# Designing a minibinder for a biotin/lipoyl-binding protein

The target is a biotin/lipoyl-binding protein from a Bacillota bacterium, possibly a single domain of it.

Target sequence: MKSYRVSVNGKTYEVIVEETSNTGMGQAAATAVKEETVPVNTEKNTSRMPVTEGTPINAPLSGSILEIKVKPGETVKQGQVLLTLEALKMENEIVAPVAGVVKGVYVQTGAMVNVGDVLVVLG

Starting binder sequence: SPPGDIPEIIIKGNTLTETDPKTGKTRTYVFYSEEQRMLNFAIKWYDSILDKDPGDKVALKNIKKNMALLIKLVLN

In silico complex, binder last:
Amino acid sequence: MKSYRVSVNGKTYEVIVEETSNTGMGQAAATAVKEETVPVNTEKNTSRMPVTEGTPINAPLSGSILEIKVKPGETVKQGQVLLTLEALKMENEIVAPVAGVVKGVYVQTGAMVNVGDVLVVLG
Amino acid sequence: SPPGDIPEIIIKGNTLTETDPKTGKTRTYVFYSEEQRMLNFAIKWYDSILDKDPGDKVALKNIKKNMALLIKLVLN
């Protein structure tokens, strides 16, 4: 393991990087993929803020949804984890940047998402 | 050389700059792969959350995870 002092935007972090070892035994793959049939008949190339009400929470990484921890109508606090996203074989916890009410959840567990896709809208 | 052996990393824009603690030499890497650019974007996303709430423990944990993988991909 190796420590680095990392600076971003004037903030400093101590980051520990584990050196890769070729143990040959990786993590068990999550295979609970459920393809839902959405009526996507138009090129949905730009859902450019189709919801103008509330605060959209966009995917910071491309990957798959591991767990959704909120439901429409639920009140959430700032910093509350809304869902988890697996990307590049690591889990990312997506938090509410503001308090609010979940107006909608636009993804399902196992769905693949791209950077910028709307995951949740808060109101 | 500074007394600690901890390399310094600056992530800014689309680059990572490493300073060798023993020699003081710097090396700058431009993010060129999709994976590197994605990790950089995620770091900035969590940084924006930490700007609003520096005590957000989840954002702190996740920004460090993304930094660690980005460093590994760029330097190894």

Every structure and outcome here comes from a model's prediction, not from an experiment.

## 1. Tyrosine 32 to glutamate

With tyrosine 32 replaced by glutamate, the binder is predicted to hold the target far more loosely. The starting design remains the template, meaning the best design so far, on which each mutant is built and against which it is judged.

Neither side chain at this loop position makes steady contact with the target. Elsewhere, the binder's Asn66 loses the target's Met90, while its Trp45, Ile49 and Lys65 gain packing. These changes do not explain so large a drop. One possibility is that the aromatic ring supports the binder's own fold.

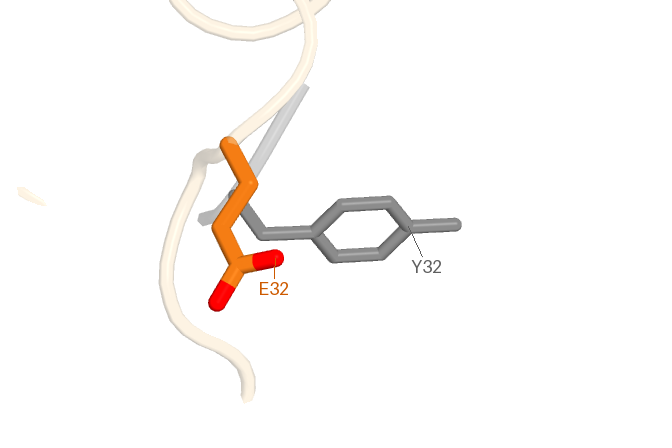
Tyrosine 32 to glutamate, with the old side chain gray and the new one orange; target residues, blue in these close-ups, are too distant to appear here. In every panel, a dashed line is a polar contact in that particular model; the discussion ignores those that don't recur across predictions.

## 2. Methionine 38 to glutamine

There is reason to expect that replacing methionine 38 with glutamine strengthens binding. This mutant becomes the template.

In the binder's first helix, Met38 packs against the target's Leu61, Ser62 and Leu88. Gln38 instead hydrogen-bonds to the backbone of Ser62 and rests against Val115. Glutamine has a similar reach to methionine but ends in an amide, which probably suits the exposed backbone of this target loop.

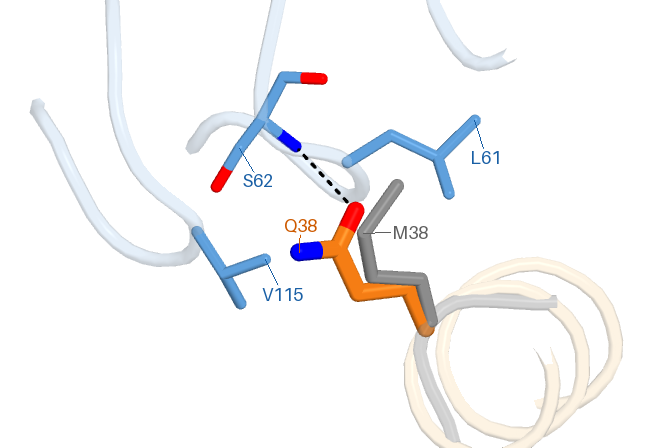
Methionine 38 to glutamine beside the target's Leu61, Ser62 and Val115, with the old binder overlaid on the new pose.

## 3. Leucine 39 to histidine

Honestly, the leucine 39 to histidine mutant looks like a large step backward in the prediction, and the template stays.

Leu39, in the first helix, packs against the target's Leu88, whereas histidine finds no steady partner. The binder shifts, and its Tyr46, Ile49 and Val58 lose contacts with the target's Asn92, Val95 and Val81, respectively. A flat, polar ring seems a poor substitute in a nonpolar contact that may help seat the whole helix.

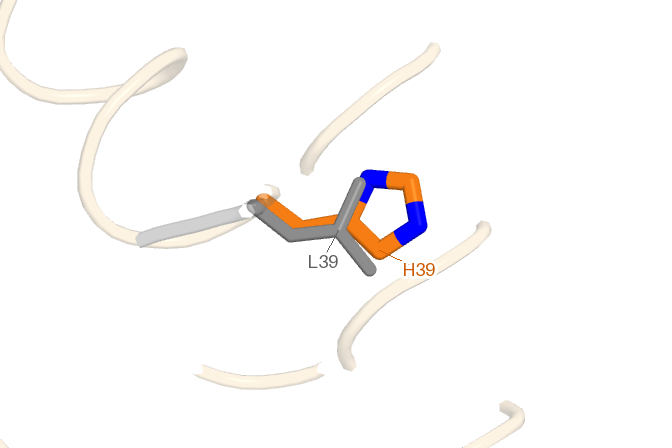
Leucine 39 to histidine, with the old binder overlaid on the new pose and no target residue near enough to show.

## 4. Lysine 65 to methionine

With methionine in place of lysine 65, the binder is predicted to hold the target about as tightly as the template does. Lysine stays.

From the second helix, Lys65 hydrogen-bonds to the backbone of the target's Glu91. Methionine gives up that bond and packs against the target's Met90 and Asn92. The new packing plausibly offsets the lost polar contact.

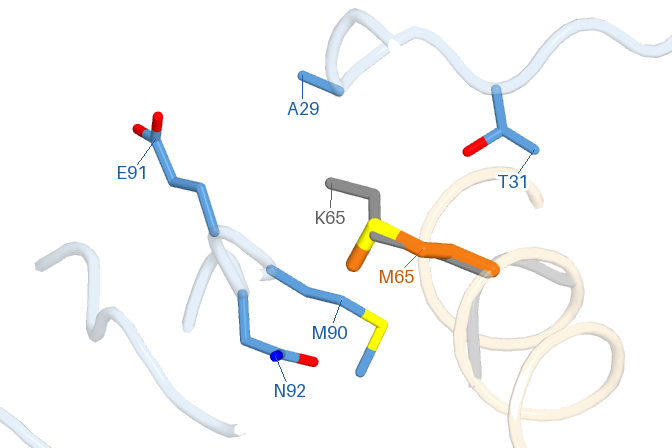
Lysine 65 to methionine near the target's Met90, Glu91 and Asn92, with the old binder overlaid on the new pose.

## 5. Tyrosine 46 to histidine

There is reason to expect much weaker binding when tyrosine 46 becomes histidine, so the replacement is dropped.

In the template, Tyr46 reaches from the first helix to hydrogen-bond with the target's Asn92 and the backbone of Glu93. The shorter histidine only grazes Glu93. The pose shifts, the binder's Asn62 loses a hydrogen bond to Glu93, and its Asn66 lets go of Met90 and Asn92. Tyrosine's long reach appears to support a whole polar network along this target strand.

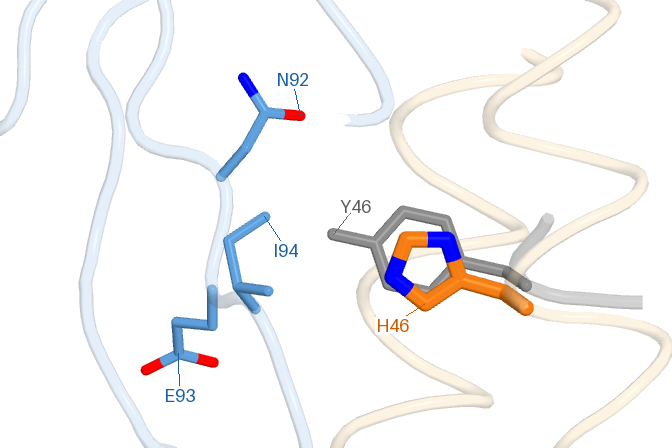
Tyrosine 46 to histidine beside the target's Asn92, Glu93 and Ile94.

## 6. Asparagine 76 to methionine

The asparagine 76 to methionine mutant looks like a wash in the prediction, and the template is unchanged.

Asn76, the binder's last residue, merely brushes the target around Val17 and Glu18. Methionine packs against the target's Tyr4 and Val17. Chain ends tend to be mobile, which may be why this extra packing earns nothing.

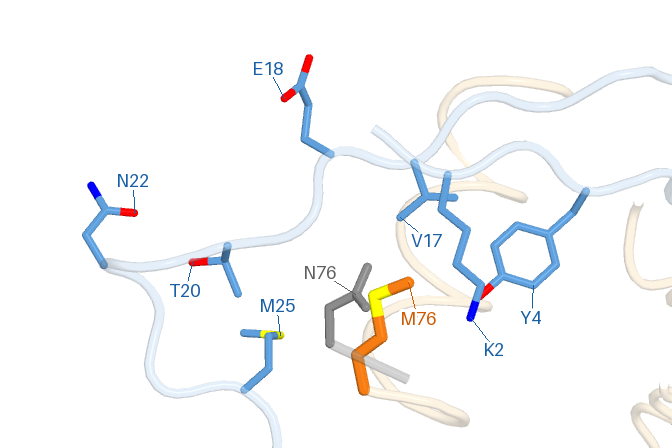
Asparagine 76 to methionine among target residues including Tyr4, Val17, Glu18 and Thr20.

## 7. Leucine 69 to valine

When leucine 69 becomes valine, the modelled grip on the target loosens. Leucine is kept.

Leu69, in the second helix, packs against the target's Leu88 and Met90, while valine reaches only Met90. Valine is shorter and branches right next to the backbone, a shape that helices accommodate less well. Either property could contribute to the loss.

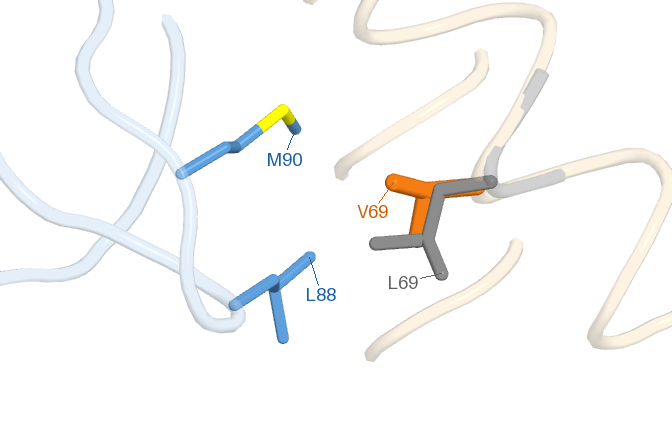
Leucine 69 to valine beside the target's Leu88 and Met90.

## 8. Threonine 28 to arginine

We can expect replacing threonine 28 with arginine to make binding neither stronger nor weaker. The template stays.

This position lies in the binder's third strand, and neither residue touches the target steadily. Even a long, charged side chain seems to find no lasting partner from here.

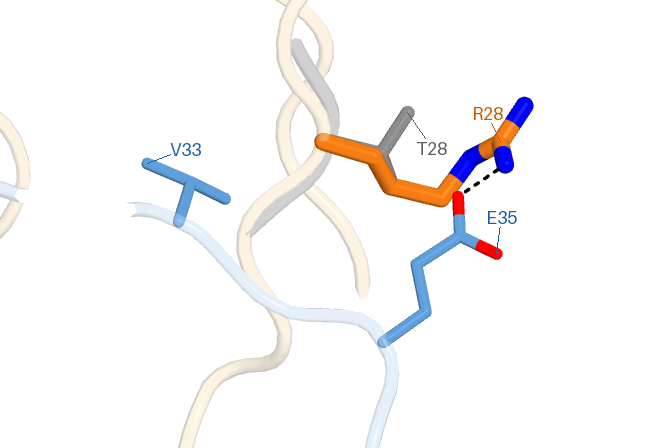
Threonine 28 to arginine near the target's Val33 and Glu35, with the old binder overlaid on the new pose.

## 9. Glutamate 8 to aspartate

The glutamate 8 to aspartate mutant comes out level with the template in the prediction and is not carried forward.

Glu8, in the binder's first strand, forms a salt bridge with the target's Arg5, and aspartate preserves it. Arginine's flexibility presumably lets it meet the negative charge at either length.

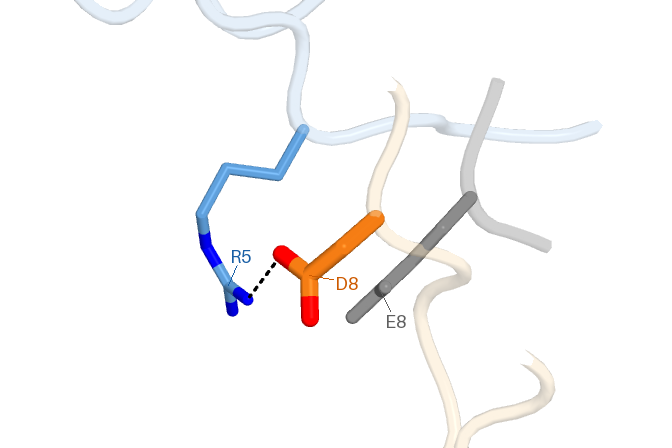
Glutamate 8 to aspartate beside the target's Arg5.

## 10. Leucine 50 to threonine

With threonine replacing leucine 50, the binder is predicted to hold the target far more loosely. The template stands.

Leu50, in the first helix, packs against the target's Tyr13. Threonine instead hydrogen-bonds to the target's Lys11 and Tyr13. Meanwhile, the binder's Tyr46 loses its bond to Asn92, and its Asp47 stops packing against Asn9. The new hydrogen bonds apparently cannot repay the loss of leucine's nonpolar bulk against the aromatic ring.

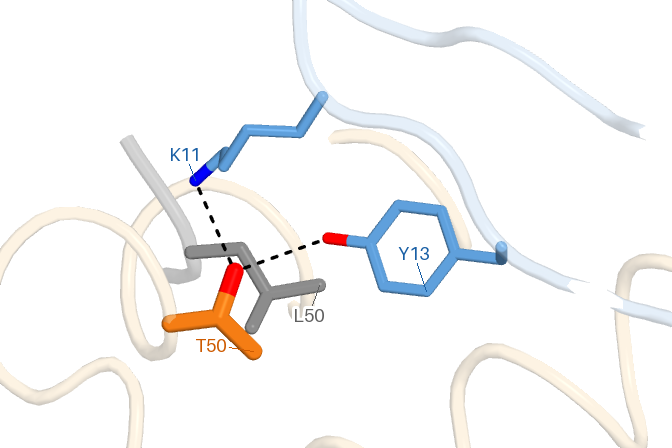
Leucine 50 to threonine beside the target's Lys11 and Tyr13.

## 11. Leucine 50 to valine

There is reason to expect that replacing leucine 50 with valine greatly weakens binding. Leucine again stays.

Valine loses the packing on the target's Tyr13 and makes no other steady contact. The binder shifts, pulling its Glu35 off the target's Leu88 and its Gln38 off Ser62 and Val115. Valine is nonpolar but shaped like threonine, so the two mutants together suggest that this site needs leucine's reach and shape as well as its hydrophobicity.

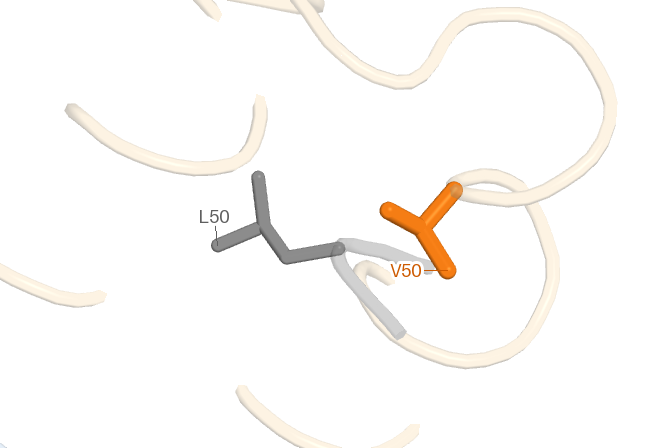
Leucine 50 to valine, with the old binder overlaid on the new pose and no target residue close enough to draw.

## 12. Asparagine 62 to glutamine

In the model, the asparagine 62 to glutamine mutant looks like a step backward, and it is set aside.

Asn62, in the second helix, packs against the target's Glu93 and hydrogen-bonds to both its side chain and its backbone. Glutamine keeps the side-chain bond and packs on Asn92 and Glu93, but the backbone bond disappears. The extra methylene probably carries the amide past its best position.

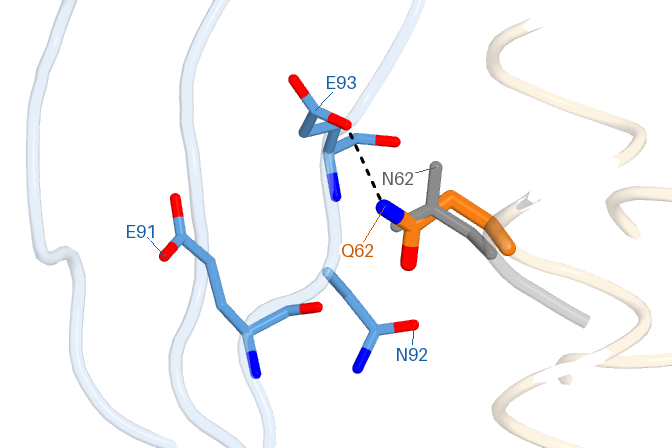
Asparagine 62 to glutamine beside the target's Glu91, Asn92 and Glu93.

## 13. Asparagine 62 to lysine

With lysine in place of asparagine 62, predicted binding is far looser than the template's. Asparagine is retained.

A positive charge near the target's Glu93 might seem attractive, yet Lys62 makes no steady contact. The pose shifts, and the binder's Glu8, Glu35 and Gln38 lose their links to the target's Arg5, Leu88 and Ser62 backbone, respectively. As with glutamine, a longer side chain seems unable to reproduce the close fit of asparagine's amide.

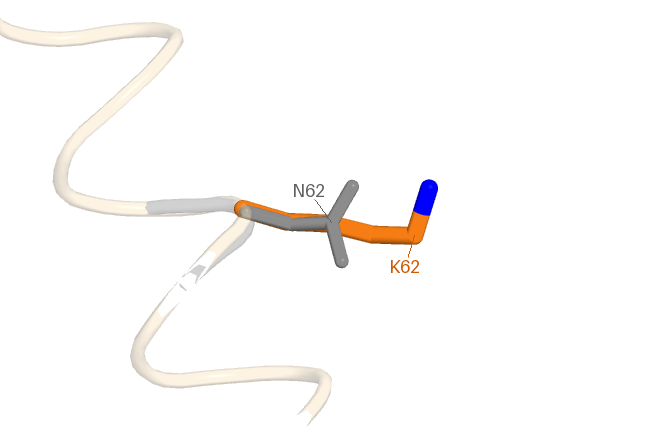
Asparagine 62 to lysine, with the old binder overlaid on the new pose and no target residue within drawing range.

## 14. Phenylalanine 41 to asparagine

There is reason to expect stronger binding when phenylalanine 41 becomes asparagine. This mutant, which also carries Gln38, becomes the template.

Phe41, in the first helix, packs against the target's Pro60 and Val115. Asparagine trades that packing for a hydrogen bond to the backbone of Pro60, whose carbonyl can accept one from an amide. This echoes Gln38 a helical turn away, and suggests that the target loop rewards backbone hydrogen bonds more than nonpolar bulk.

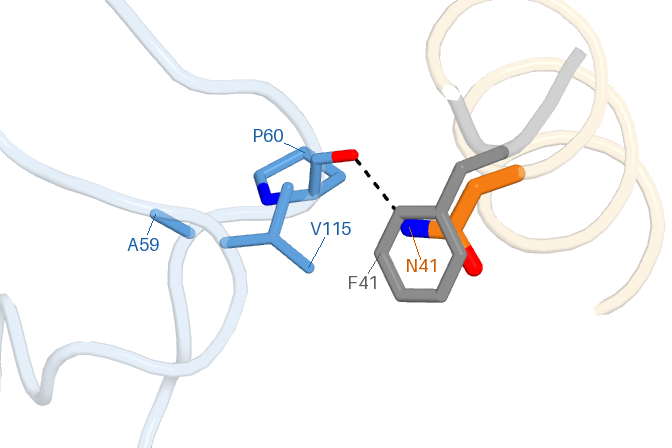
Phenylalanine 41 to asparagine beside the target's Ala59, Pro60 and Val115.

## 15. Arginine 27 to glutamate

Honestly, the arginine 27 to glutamate mutant looks like a wash in the model. The template is unchanged.

Arg27, in the third strand, has no steady target contact, and glutamate only skims the target's Ala28. Reversing the charge probably matters little because neither residue has a charged partner on the target.

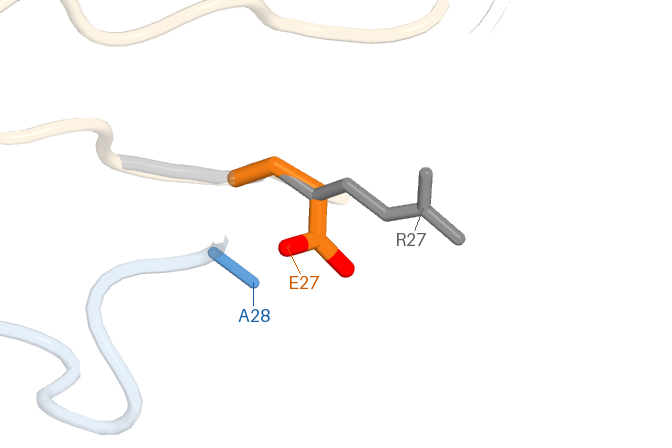
Arginine 27 to glutamate near the target's Ala28, with the old binder overlaid on the new pose.

## 16. Glutamate 35 to methionine

Once glutamate 35 becomes methionine, the binder is predicted to hold the target more loosely. Glutamate stays.

Both side chains pack against the target's Leu88 from the first helix, so the contacts do not account for the difference. A negative charge near the start of a helix often stabilizes it, and methionine may forfeit that benefit.

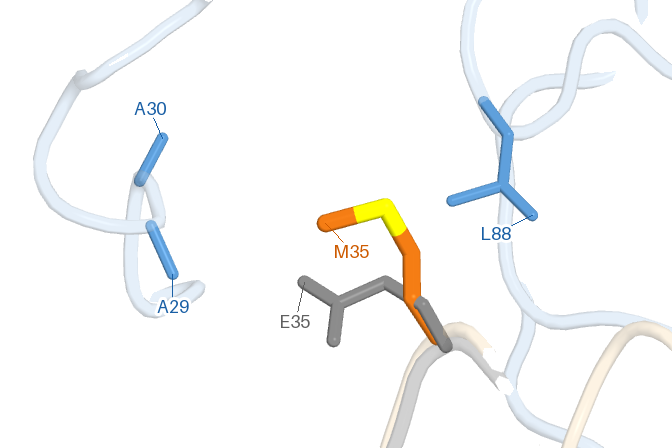
Glutamate 35 to methionine near the target's Ala29, Ala30 and Leu88.

## 17. Leucine 69 to methionine

We can expect replacing leucine 69 with methionine to leave binding much as it is. The template keeps leucine.

Methionine packs on the target's Met90 but not Leu88, and the binder's Lys72 loses contact with the target's Val17. Valine also gave up Leu88 and fared worse, so that contact alone cannot explain its penalty. Methionine's greater length or better fit in a helix may make the difference.

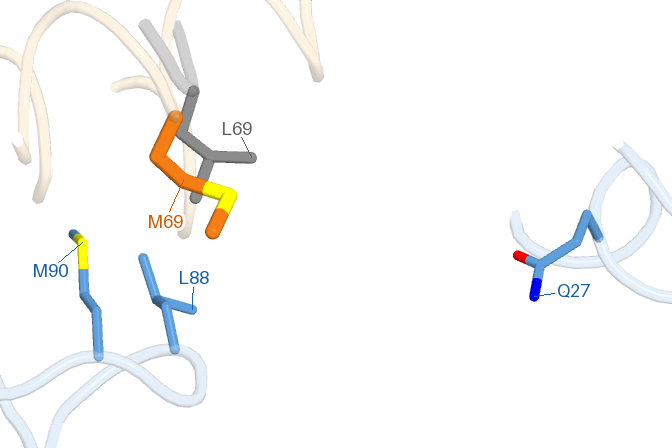
Leucine 69 to methionine near the target's Gln27, Leu88 and Met90.

## 18. Serine 48 to aspartate

The serine 48 to aspartate mutant looks no better or worse in the prediction, and it is not adopted.

Although position 48 lies in the first helix between residues that touch the target, neither serine nor aspartate makes steady contact. The added charge presumably faces solvent.

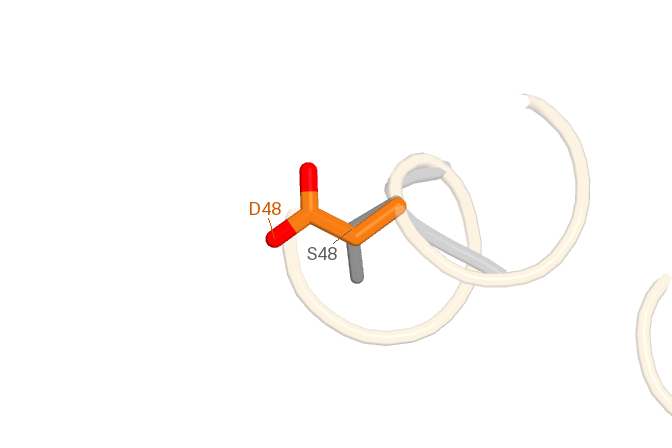
Serine 48 to aspartate, with no target residue close enough to appear.

## What the target wants from a binder

The best design carries two replacements, methionine 38 to glutamine and phenylalanine 41 to asparagine. It is predicted to bind far better than the starting design, with a confidently modelled interface.

Final binder sequence: SPPGDIPEIIIKGNTLTETDPKTGKTRTYVFYSEEQRQLNNAIKWYDSILDKDPGDKVALKNIKKNMALLIKLVLN

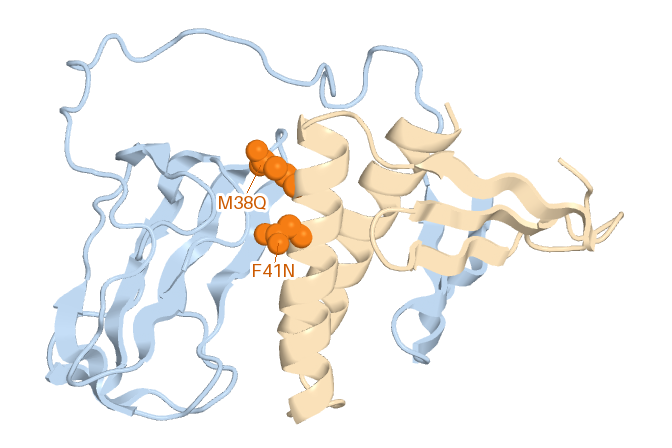
The final complex, with the target pale blue, the binder pale orange and the side chains that differ from the start as orange spheres.

The predictions favor amides at binder positions 38 and 41, where they hydrogen-bond to the target's backbone at Ser62 and Pro60. Along the target's Asn92 and Glu93, they favor a precise polar fit, with a long tyrosine at binder position 46 and a short asparagine at 62.

Nonpolar packing is preferred elsewhere: the binder's Leu39 against the target's Leu88, Leu50 against Tyr13, and leucine or methionine at 69 against Met90. The binder's Pro7, Ile9 and Ile11 also pair backbone to backbone with the target's Arg5 and Ser7, while its Asp47 and Asp51 form salt bridges with Lys11. Those contacts persist in the final model, though no mutant tests them.

The predictions argue against histidine at binder positions 39 or 46, short branched residues at 50 or 69, longer side chains at 62, methionine at 35, and glutamate at 32, even though Tyr32 has no steady target contact. They tolerate, without rewarding, the replacements tried at 8, 27, 28, 48, 65 and 76.